The target is the DUF2188 domain-containing protein from Salinibacter ruber.

Target sequence: MSDRRVYDVSPDGEDGWEVKRRGNERATGNYDNKDDAIDSARGHAKGGNEGQIVIRGRDGKIQREHTYGDDPERRKG

Starting antibody Fv, with VH and VL each numbered sequentially: VH: QVQLVQSGAEMKKPGASVKVSCKASGYTFTDHYIHWVRQAPGQGLEWMGWINPNKGRTNYAQKFQDWVTMTRDTSINTAYMELRLRSDDTAVYYCARNDPLGGGFNAVDWGQGTLVTVSS VL: DIQMTQSPSFLSASVGDRVTITCRASQGISNYLAWYQQKPGKAPKLLIYAASSLERGVPSRFGGSGSGTEFTLTISSLQPEDFATYYCQQSLSRRLTFGPGTKVEIK

Predicted structure:
Amino acid sequence: MSDRRVYDVSPDGEDGWEVKRRGNERATGNYDNKDDAIDSARGHAKGGNEGQIVIRGRDGKIQREHTYGDDPERRKG
Amino acid sequence: QVQLVQSGAEMKKPGASVKVSCKASGYTFTDHYIHWVRQAPGQGLEWMGWINPNKGRTNYAQKFQDWVTMTRDTSINTAYMELRLRSDDTAVYYCARNDPLGGGFNAVDWGQGTLVTVSS
Amino acid sequence: DIQMTQSPSFLSASVGDRVTITCRASQGISNYLAWYQQKPGKAPKLLIYAASSLERGVPSRFGGSGSGTEFTLTISSLQPEDFATYYCQQSLSRRLTFGPGTKVEIK
């Protein structure tokens, strides 16, 4: 099992979104729209060795997952 | 240590505009929204809006929608609030950093406030 | 926007008293409520978020409760430094609205 850094994009309030690294007590950020939250989560997941984003819907269910860290070109670029 | 340092007090006439600055330090400026909140003398807190400093997108309270413009300059970690003034806009204007505590939008770190006095 | 009201608007109390302040929202806001303390000439300070969670560095004598439309801030044993104005703020929407404030003064 890898020690991959995982960032969840989840509902926050009525219309907002939060980005939180698993294992942290406090969220990494919160946002007024989902696209900005996803952009933030992607930036954090790419910013190191192995990272993942998990994107949820308003119902809290996973809609999409994306892993970064098995492609050296992504880390460079 | 997070700090928000605002520009100094202003004295203006109705019909003029004021531009208050808020310089941030101690954190990554583009990671946290900035709220603007005012307080008229002896009155409560009134939210004016926020800016997303990364994207420049804003959300204004309805009362201020046609009167306020919020901007930022990411090269100097500074947010700005510009208001077209009327006689009842005398207040202390605060900037505050949004911190995602897991409970919606909250104003965690506040600037010292900027008194804007509007006299006819 | 979501309207917030507070009661009482003014409260006189002695050091050591238990103080309770009520905040009401014009619609259900789940637990998306914050409490702020403001002393004269100072910026507000966040005390409580998510209705009942204490911000770091806030003394344990402060407590929050409630959900839906009715919320309570309690100070279990009032201290001299707690004489201030207290504001609630709904955080359900991306547009903040504050209550009108409750001023707590020494009796």

All structures and outcomes here come from computed predictions, not from measurements of binding.

What happens with methionine in place of VH Pro100, alanine in place of VH Gly102 and glutamate in place of VL Leu92?

Prediction: The mutant is predicted to stabilize the complex and becomes the best design so far. In CDR-H3, the proline's backbone bonds to target Ala27, whereas the methionine's bonds to target Asn30, and the new residue rests against target Tyr31. The alanine's backbone also bonds to Asn30, and VH Leu101 takes over the bond to Ala27. In CDR-L3, the glutamate adds a hydrogen bond to the backbone of target Glu14. These gains may outweigh a lost salt bridge between VL Glu55 and target Arg26, but no single substitution can take the credit.

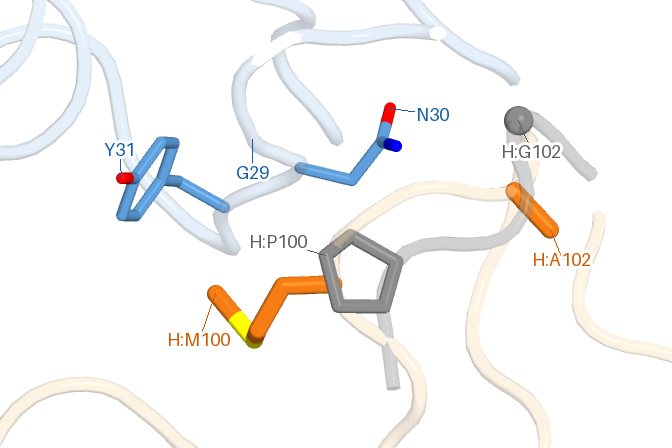
Methionine in place of VH Pro100 and alanine in place of VH Gly102, with old side chains gray, new ones orange, and target Gly29, Asn30 and Tyr31 blue. The close-ups each come from a single predicted structure, whose polar contacts are dashed; some don't hold up in repeat predictions, and the text doesn't count them.

How about glutamate in place of VH Tyr33, threonine in place of VH Asp99 and tyrosine in place of VH Leu101?

Prediction: Together they are expected to destabilize the complex severely. VH Tyr33 lies against target Tyr31 and hydrogen-bonds to target Asp32, while VH Asp99 pairs with target Arg26. The mutant cannot be placed reliably, so its contacts are unknown, but an acid facing Asp32 and the missing salt bridge are plausible costs.

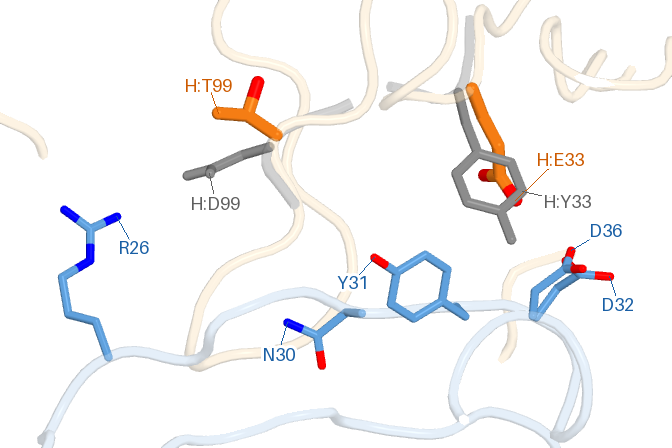
Glutamate in place of VH Tyr33 and threonine in place of VH Asp99, with target Arg26, Tyr31 and Asp32.

What follows from tyrosine in place of VH Arg57, lysine in place of VH Leu101 and asparagine in place of VH Gly103?

Prediction: Strong destabilization is predicted, with no dependable binding arrangement. VH Arg57, in CDR-H2, forms salt bridges with target Asp32 and Asp36, which neutral tyrosine cannot reproduce. The CDR-H3 substitutions may also contribute.

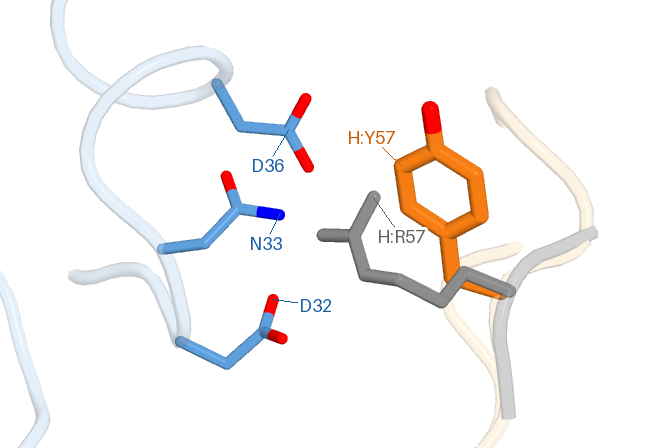
Tyrosine in place of VH Arg57, with target Asp32, Asn33 and Asp36.

What if we put aspartate in place of VH His32 and leucine in place of VL Glu92?

Prediction: Computed stability is about the same, and the best design so far stands. Neither residue at VH position 32 holds a lasting contact with the target. The restored leucine keeps the contacts with target Gly13 and Glu14, including the bond between backbones. It gives up the glutamate's extra hydrogen bond but also removes a negative charge beside Glu14, and these effects may cancel.

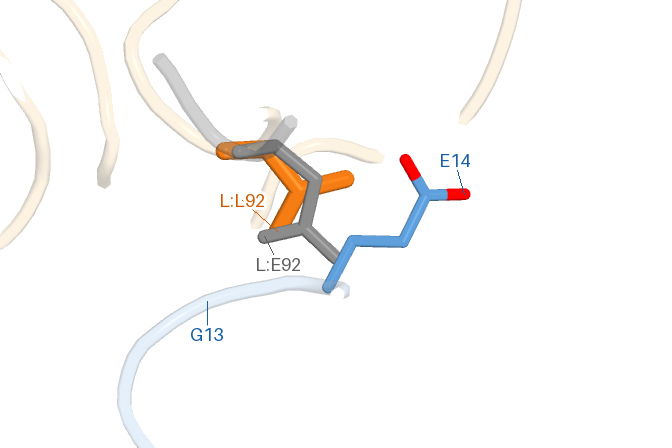
Leucine in place of VL Glu92, with target Gly13 and Glu14.

What does glutamine in place of VH Leu101 do?

Prediction: It is predicted to leave stability essentially unchanged and is not kept. The leucine's contact with target Thr28 disappears, while VL Tyr49 and VL Arg94 gain hydrogen bonds to the target. The backbone bond to target Ala27 survives, which suggests that the main chain matters more here than the choice between these side chains.

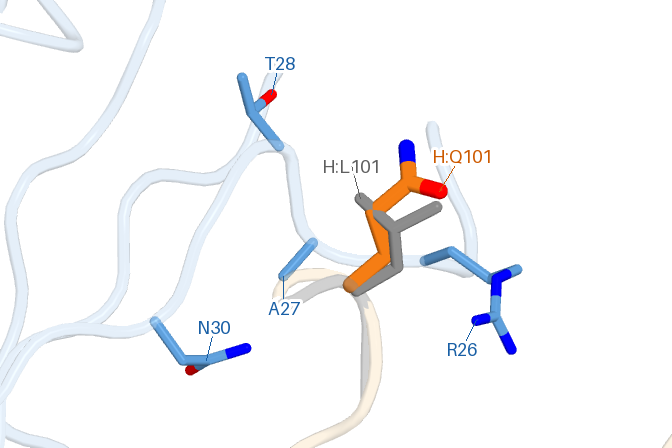
Glutamine in place of VH Leu101, with target Arg26, Ala27 and Thr28.

How does the complex respond to histidine in place of VH Gly103, tyrosine in place of VL Gln27 and alanine in place of VL Tyr32?

Prediction: The modelled complex is greatly destabilized, and its geometry becomes uncertain. In CDR-L1, VL Gln27 hydrogen-bonds to target Glu14, and VL Tyr32 to target Asp12 and the backbone of Gly13. Alanine's side chain cannot make such bonds, and histidine may crowd a spot where glycine only grazes the target.

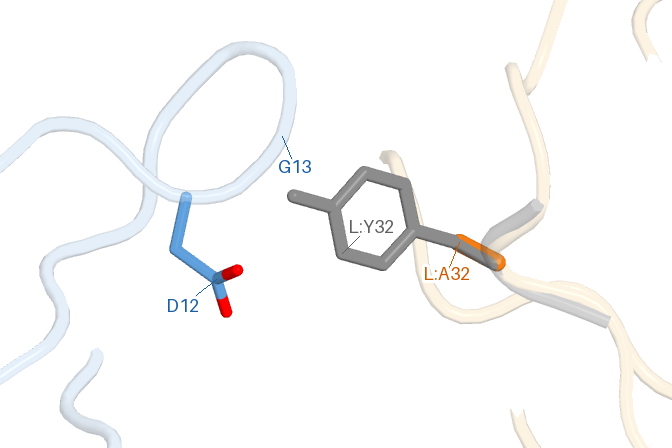
Alanine in place of VL Tyr32, with target Asp12 and Gly13.

What would you expect from tryptophan in place of VH Arg57?

Prediction: This substitution alone is predicted to destabilize the complex sharply. The arginine bridges target Asp32 and Asp36 and touches Asn33, whereas tryptophan finds no consistent contact and the antibody sits differently. This acidic patch appears to need a positive charge, for which a large ring is no substitute.

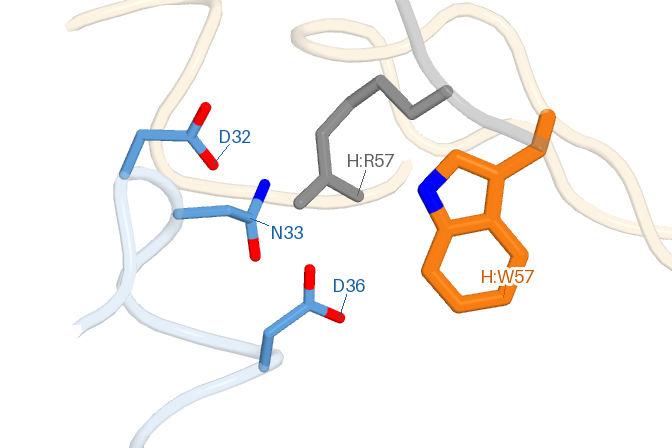
Tryptophan in place of VH Arg57, with target Asp32, Asn33 and Asp36.

And serine in place of VH Gly103, proline in place of VH Gly104 and aspartate in place of VL Ser93?

Prediction: These are computed to destabilize the complex heavily, leaving its structure unresolved. The backbone of VH Gly104 hydrogen-bonds to target Asp12, and proline, rigid and lacking an amide hydrogen, may prevent that. VL Ser93 touches target Glu14, which could repel an aspartate.

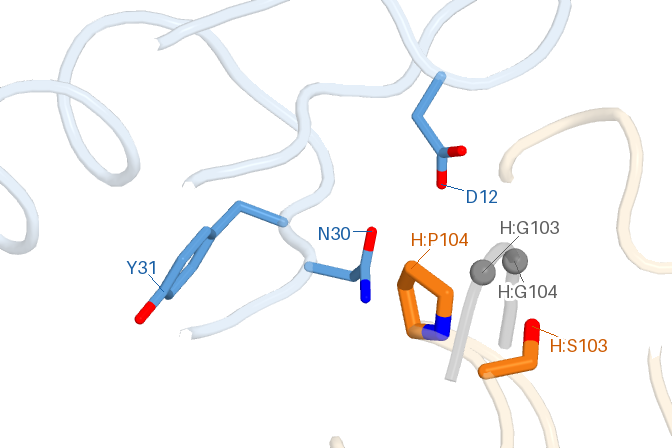
Proline in place of VH Gly104 and serine in place of VH Gly103, with target Asp12, Asn30 and Tyr31.

What comes of tyrosine in place of VH Asn52 and glutamine in place of VH Leu101?

Prediction: The pair is predicted to stabilize the complex, and both are carried forward. In CDR-H2, the asparagine's hydrogen bond to target Asp36 gives way to a ring lying against target Tyr31 and Asp36. The glutamine keeps the backbone bond to target Ala27 and touches target Arg26, which also gains a hydrogen bond from VL Tyr49. Since glutamine alone makes little difference, the tyrosine's broader surface probably supplies the gain, by itself or together with the glutamine.

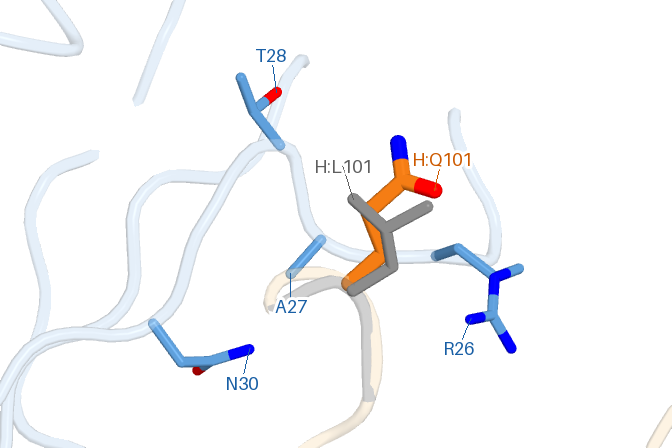
Glutamine in place of VH Leu101, with target Arg26, Ala27, Thr28 and Asn30.

Where do tyrosine in place of VH Met100, lysine in place of VL Tyr32 and proline in place of VL Glu92 take us?

Prediction: Compared with the best design so far, the computed complex is far less stable. The substitutions alter the partners of target Asn30 and Tyr31 and of the stretch from target Asp12 to Glu14 all at once. With no trustworthy structure for the mutant, the contacts cannot say which is responsible.

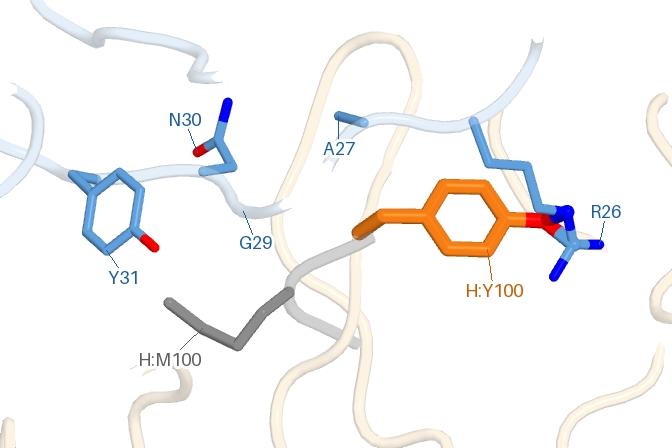
Tyrosine in place of VH Met100, with target Gly29, Asn30 and Tyr31.

What about tryptophan in place of VL Tyr32?

Prediction: Tryptophan is expected to destabilize the complex greatly, and no clear binding mode emerges. The tyrosine both touches and hydrogen-bonds to target Asp12 and Gly13. A larger ring without the hydroxyl may fit that polar spot poorly, so being aromatic seems insufficient.

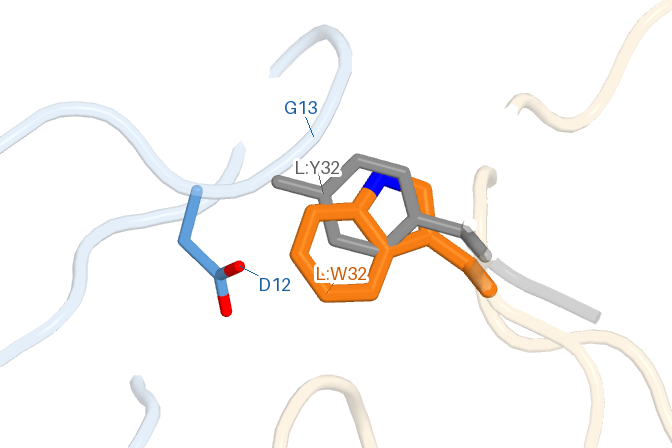
Tryptophan in place of VL Tyr32, with target Asp12 and Gly13.

How do tyrosine in place of VH Phe105 and glutamine in place of VL Tyr32 fare?

Prediction: A large destabilization is predicted, with the antibody's placement in doubt. VH Phe105 sits against target Asn30 and Tyr31, where an added hydroxyl may lack room. Glutamine is polar but may not reach the tyrosine's partners, target Asp12 and Gly13. Either could explain the result.

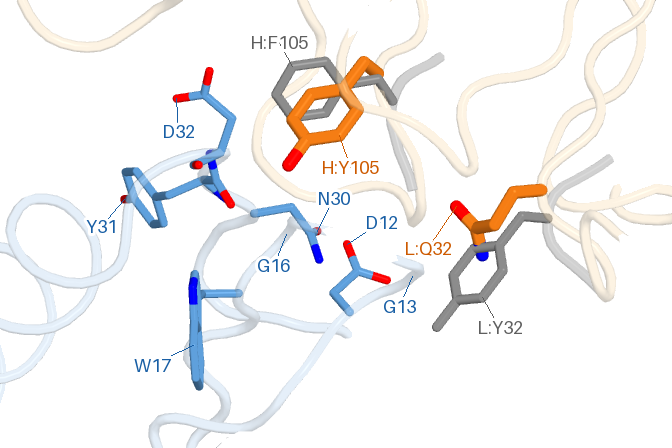
Tyrosine in place of VH Phe105 and glutamine in place of VL Tyr32, with target Asp12, Gly13, Asn30 and Tyr31.

What happens with asparagine in place of VH Gly103, lysine in place of VH Phe105 and methionine in place of VL Arg94?

Prediction: This mutant is predicted to destabilize the complex severely. VL Arg94 forms a salt bridge with target Asp12, hydrogen-bonds to target Asp15 and Tyr31, and touches target Gly16 and Asp32. The new contacts cannot be established, but losing the arginine's charge and the phenylalanine's ring could both be costly.

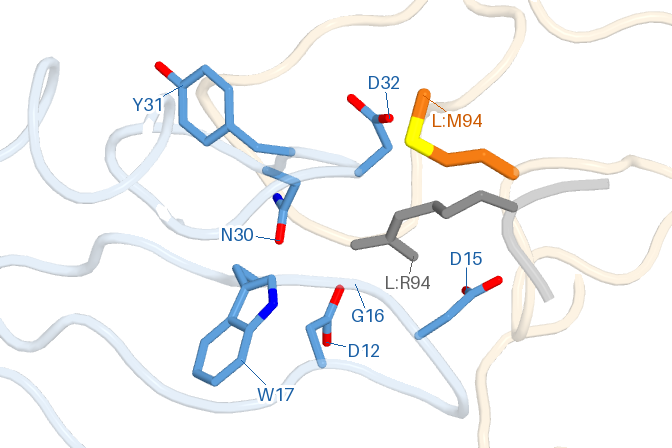
Methionine in place of VL Arg94, with target Asp12, Asp15, Tyr31 and Asp32.

What if we use leucine in place of VH Gly103, histidine in place of VH Gly104 and isoleucine in place of VL Arg94?

Prediction: Modelled stability falls steeply, and no reliable arrangement is found. Isoleucine cannot keep the salt bridge to target Asp12. Bulky replacements for the glycines may also distort the stretch of CDR-H3 whose backbone bonds to that same aspartate.

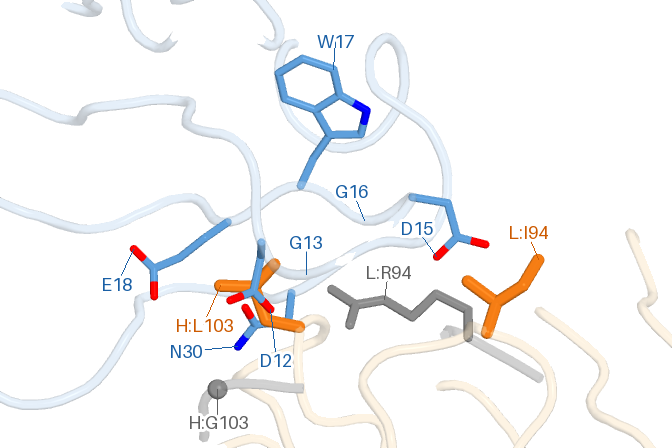
Isoleucine in place of VL Arg94 and leucine in place of VH Gly103, with target Asp12, Asp15, Gly16 and Asn30.

What does lysine in place of VL Tyr32 do by itself?

Prediction: It is predicted to stabilize the complex and joins the best design so far. The tyrosine's hydrogen bonds and its contact with target Gly13 are exchanged for a salt bridge with target Asp12. A slender, positive side chain seems to suit this acid. The same lysine appears in the earlier mutant with VH Tyr100 and VL Pro92, so that predicted loss probably involves one or both of those companions.

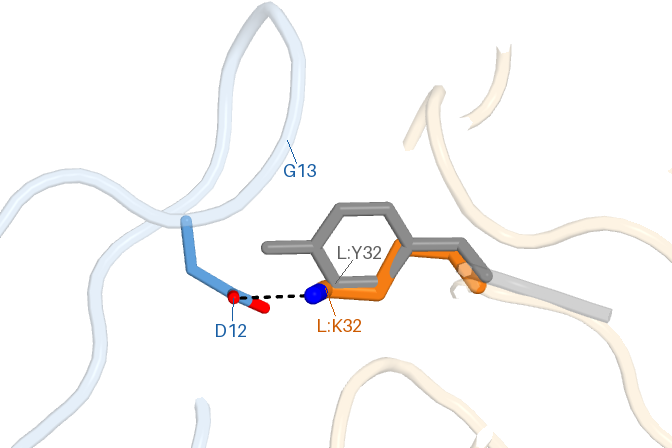
Lysine in place of VL Tyr32, with target Asp12 and Gly13.

How about serine in place of VH Arg57, leucine in place of VH Phe105 and lysine in place of VL Ser93?

Prediction: The combination is computed to destabilize the complex strongly, and its contacts are uncertain. Serine cannot form the arginine's salt bridges to target Asp32 and Asp36, and leucine offers target Asn30 and Tyr31 less surface than phenylalanine. Any benefit from a lysine near target Glu14 is hidden.

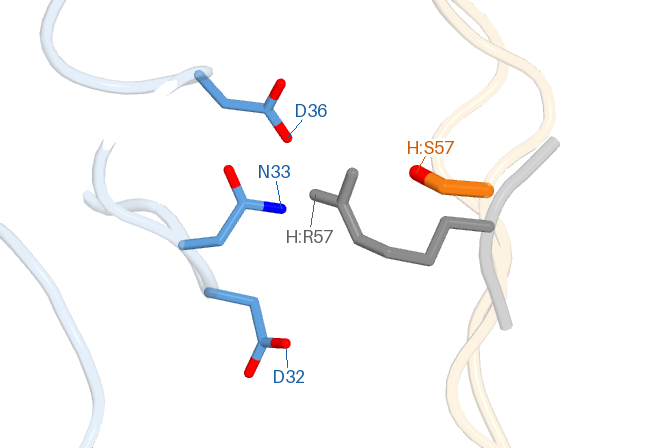
Serine in place of VH Arg57, with target Asp32, Asn33 and Asp36.

What would you expect from glutamate in place of VH Tyr33 and arginine in place of VL Lys32?

Prediction: They are predicted to destabilize the complex greatly, leaving no convincing fit. Arginine retains the charge that pairs with target Asp12, whereas glutamate swaps a hydrogen-bonding ring for a like charge near target Asp32. The glutamate is therefore the likelier cause, although neither substitution is tested alone.

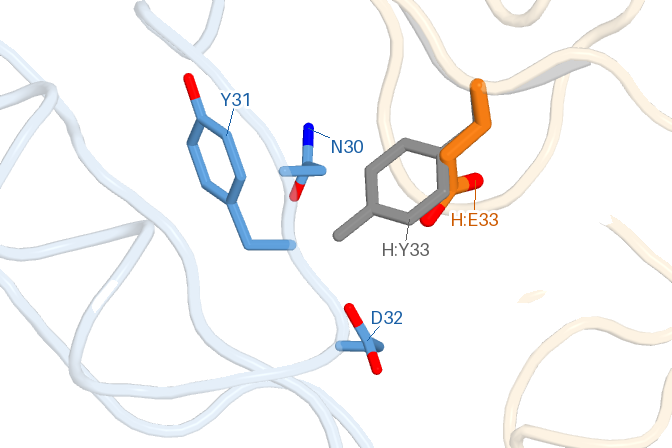
Glutamate in place of VH Tyr33, with target Asn30, Tyr31 and Asp32.

The best design overall carries VH Tyr52, Met100, Gln101 and Ala102, with VL Lys32 and Glu92. Its complex is predicted to be far more stable than that of the starting antibody, and its interface is modelled with confidence.

Final sequence: VH: QVQLVQSGAEMKKPGASVKVSCKASGYTFTDHYIHWVRQAPGQGLEWMGWIYPNKGRTNYAQKFQDWVTMTRDTSINTAYMELRLRSDDTAVYYCARNDMQAGGFNAVDWGQGTLVTVSS VL: DIQMTQSPSFLSASVGDRVTITCRASQGISNKLAWYQQKPGKAPKLLIYAASSLERGVPSRFGGSGSGTEFTLTISSLQPEDFATYYCQQSESRRLTFGPGTKVEIK

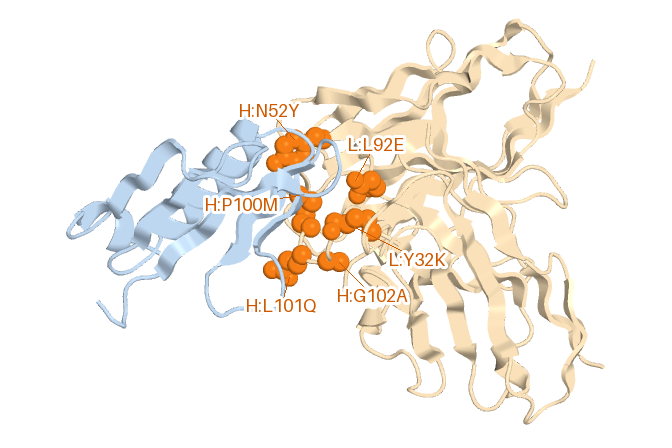
The whole final complex, with the target pale blue, the antibody pale orange, and side chains that differ from the start as orange spheres.

So what does this target want from a binder? The predictions favor positive side chains facing its aspartates: VH Arg57 at target Asp32 and Asp36, and VL Lys32 and VL Arg94 at target Asp12. Single substitutions support VH Arg57 and VL Lys32 directly. VH Lys55, which is never varied, pairs with target Asp36 and Asp39.

They also favor aromatic and nonpolar surface around target Asn30, Tyr31, Asp32 and Asp36, supplied by VH Tyr33, Trp50, Tyr52, Met100 and Phe105, along with a CDR-H3 backbone able to bond to target Ala27 and Asn30. There is some freedom where the backbone makes the bond: VH position 101 accepts leucine or glutamine, and VL position 92 leucine or glutamate.

The predictions argue most directly against tryptophan at VH position 57 or VL position 32. They also disfavor an acid at VH position 33 and replacements for VH Gly103, VH Gly104, VH Phe105 or VL Arg94, though those warnings rest only on mutants with several substitutions.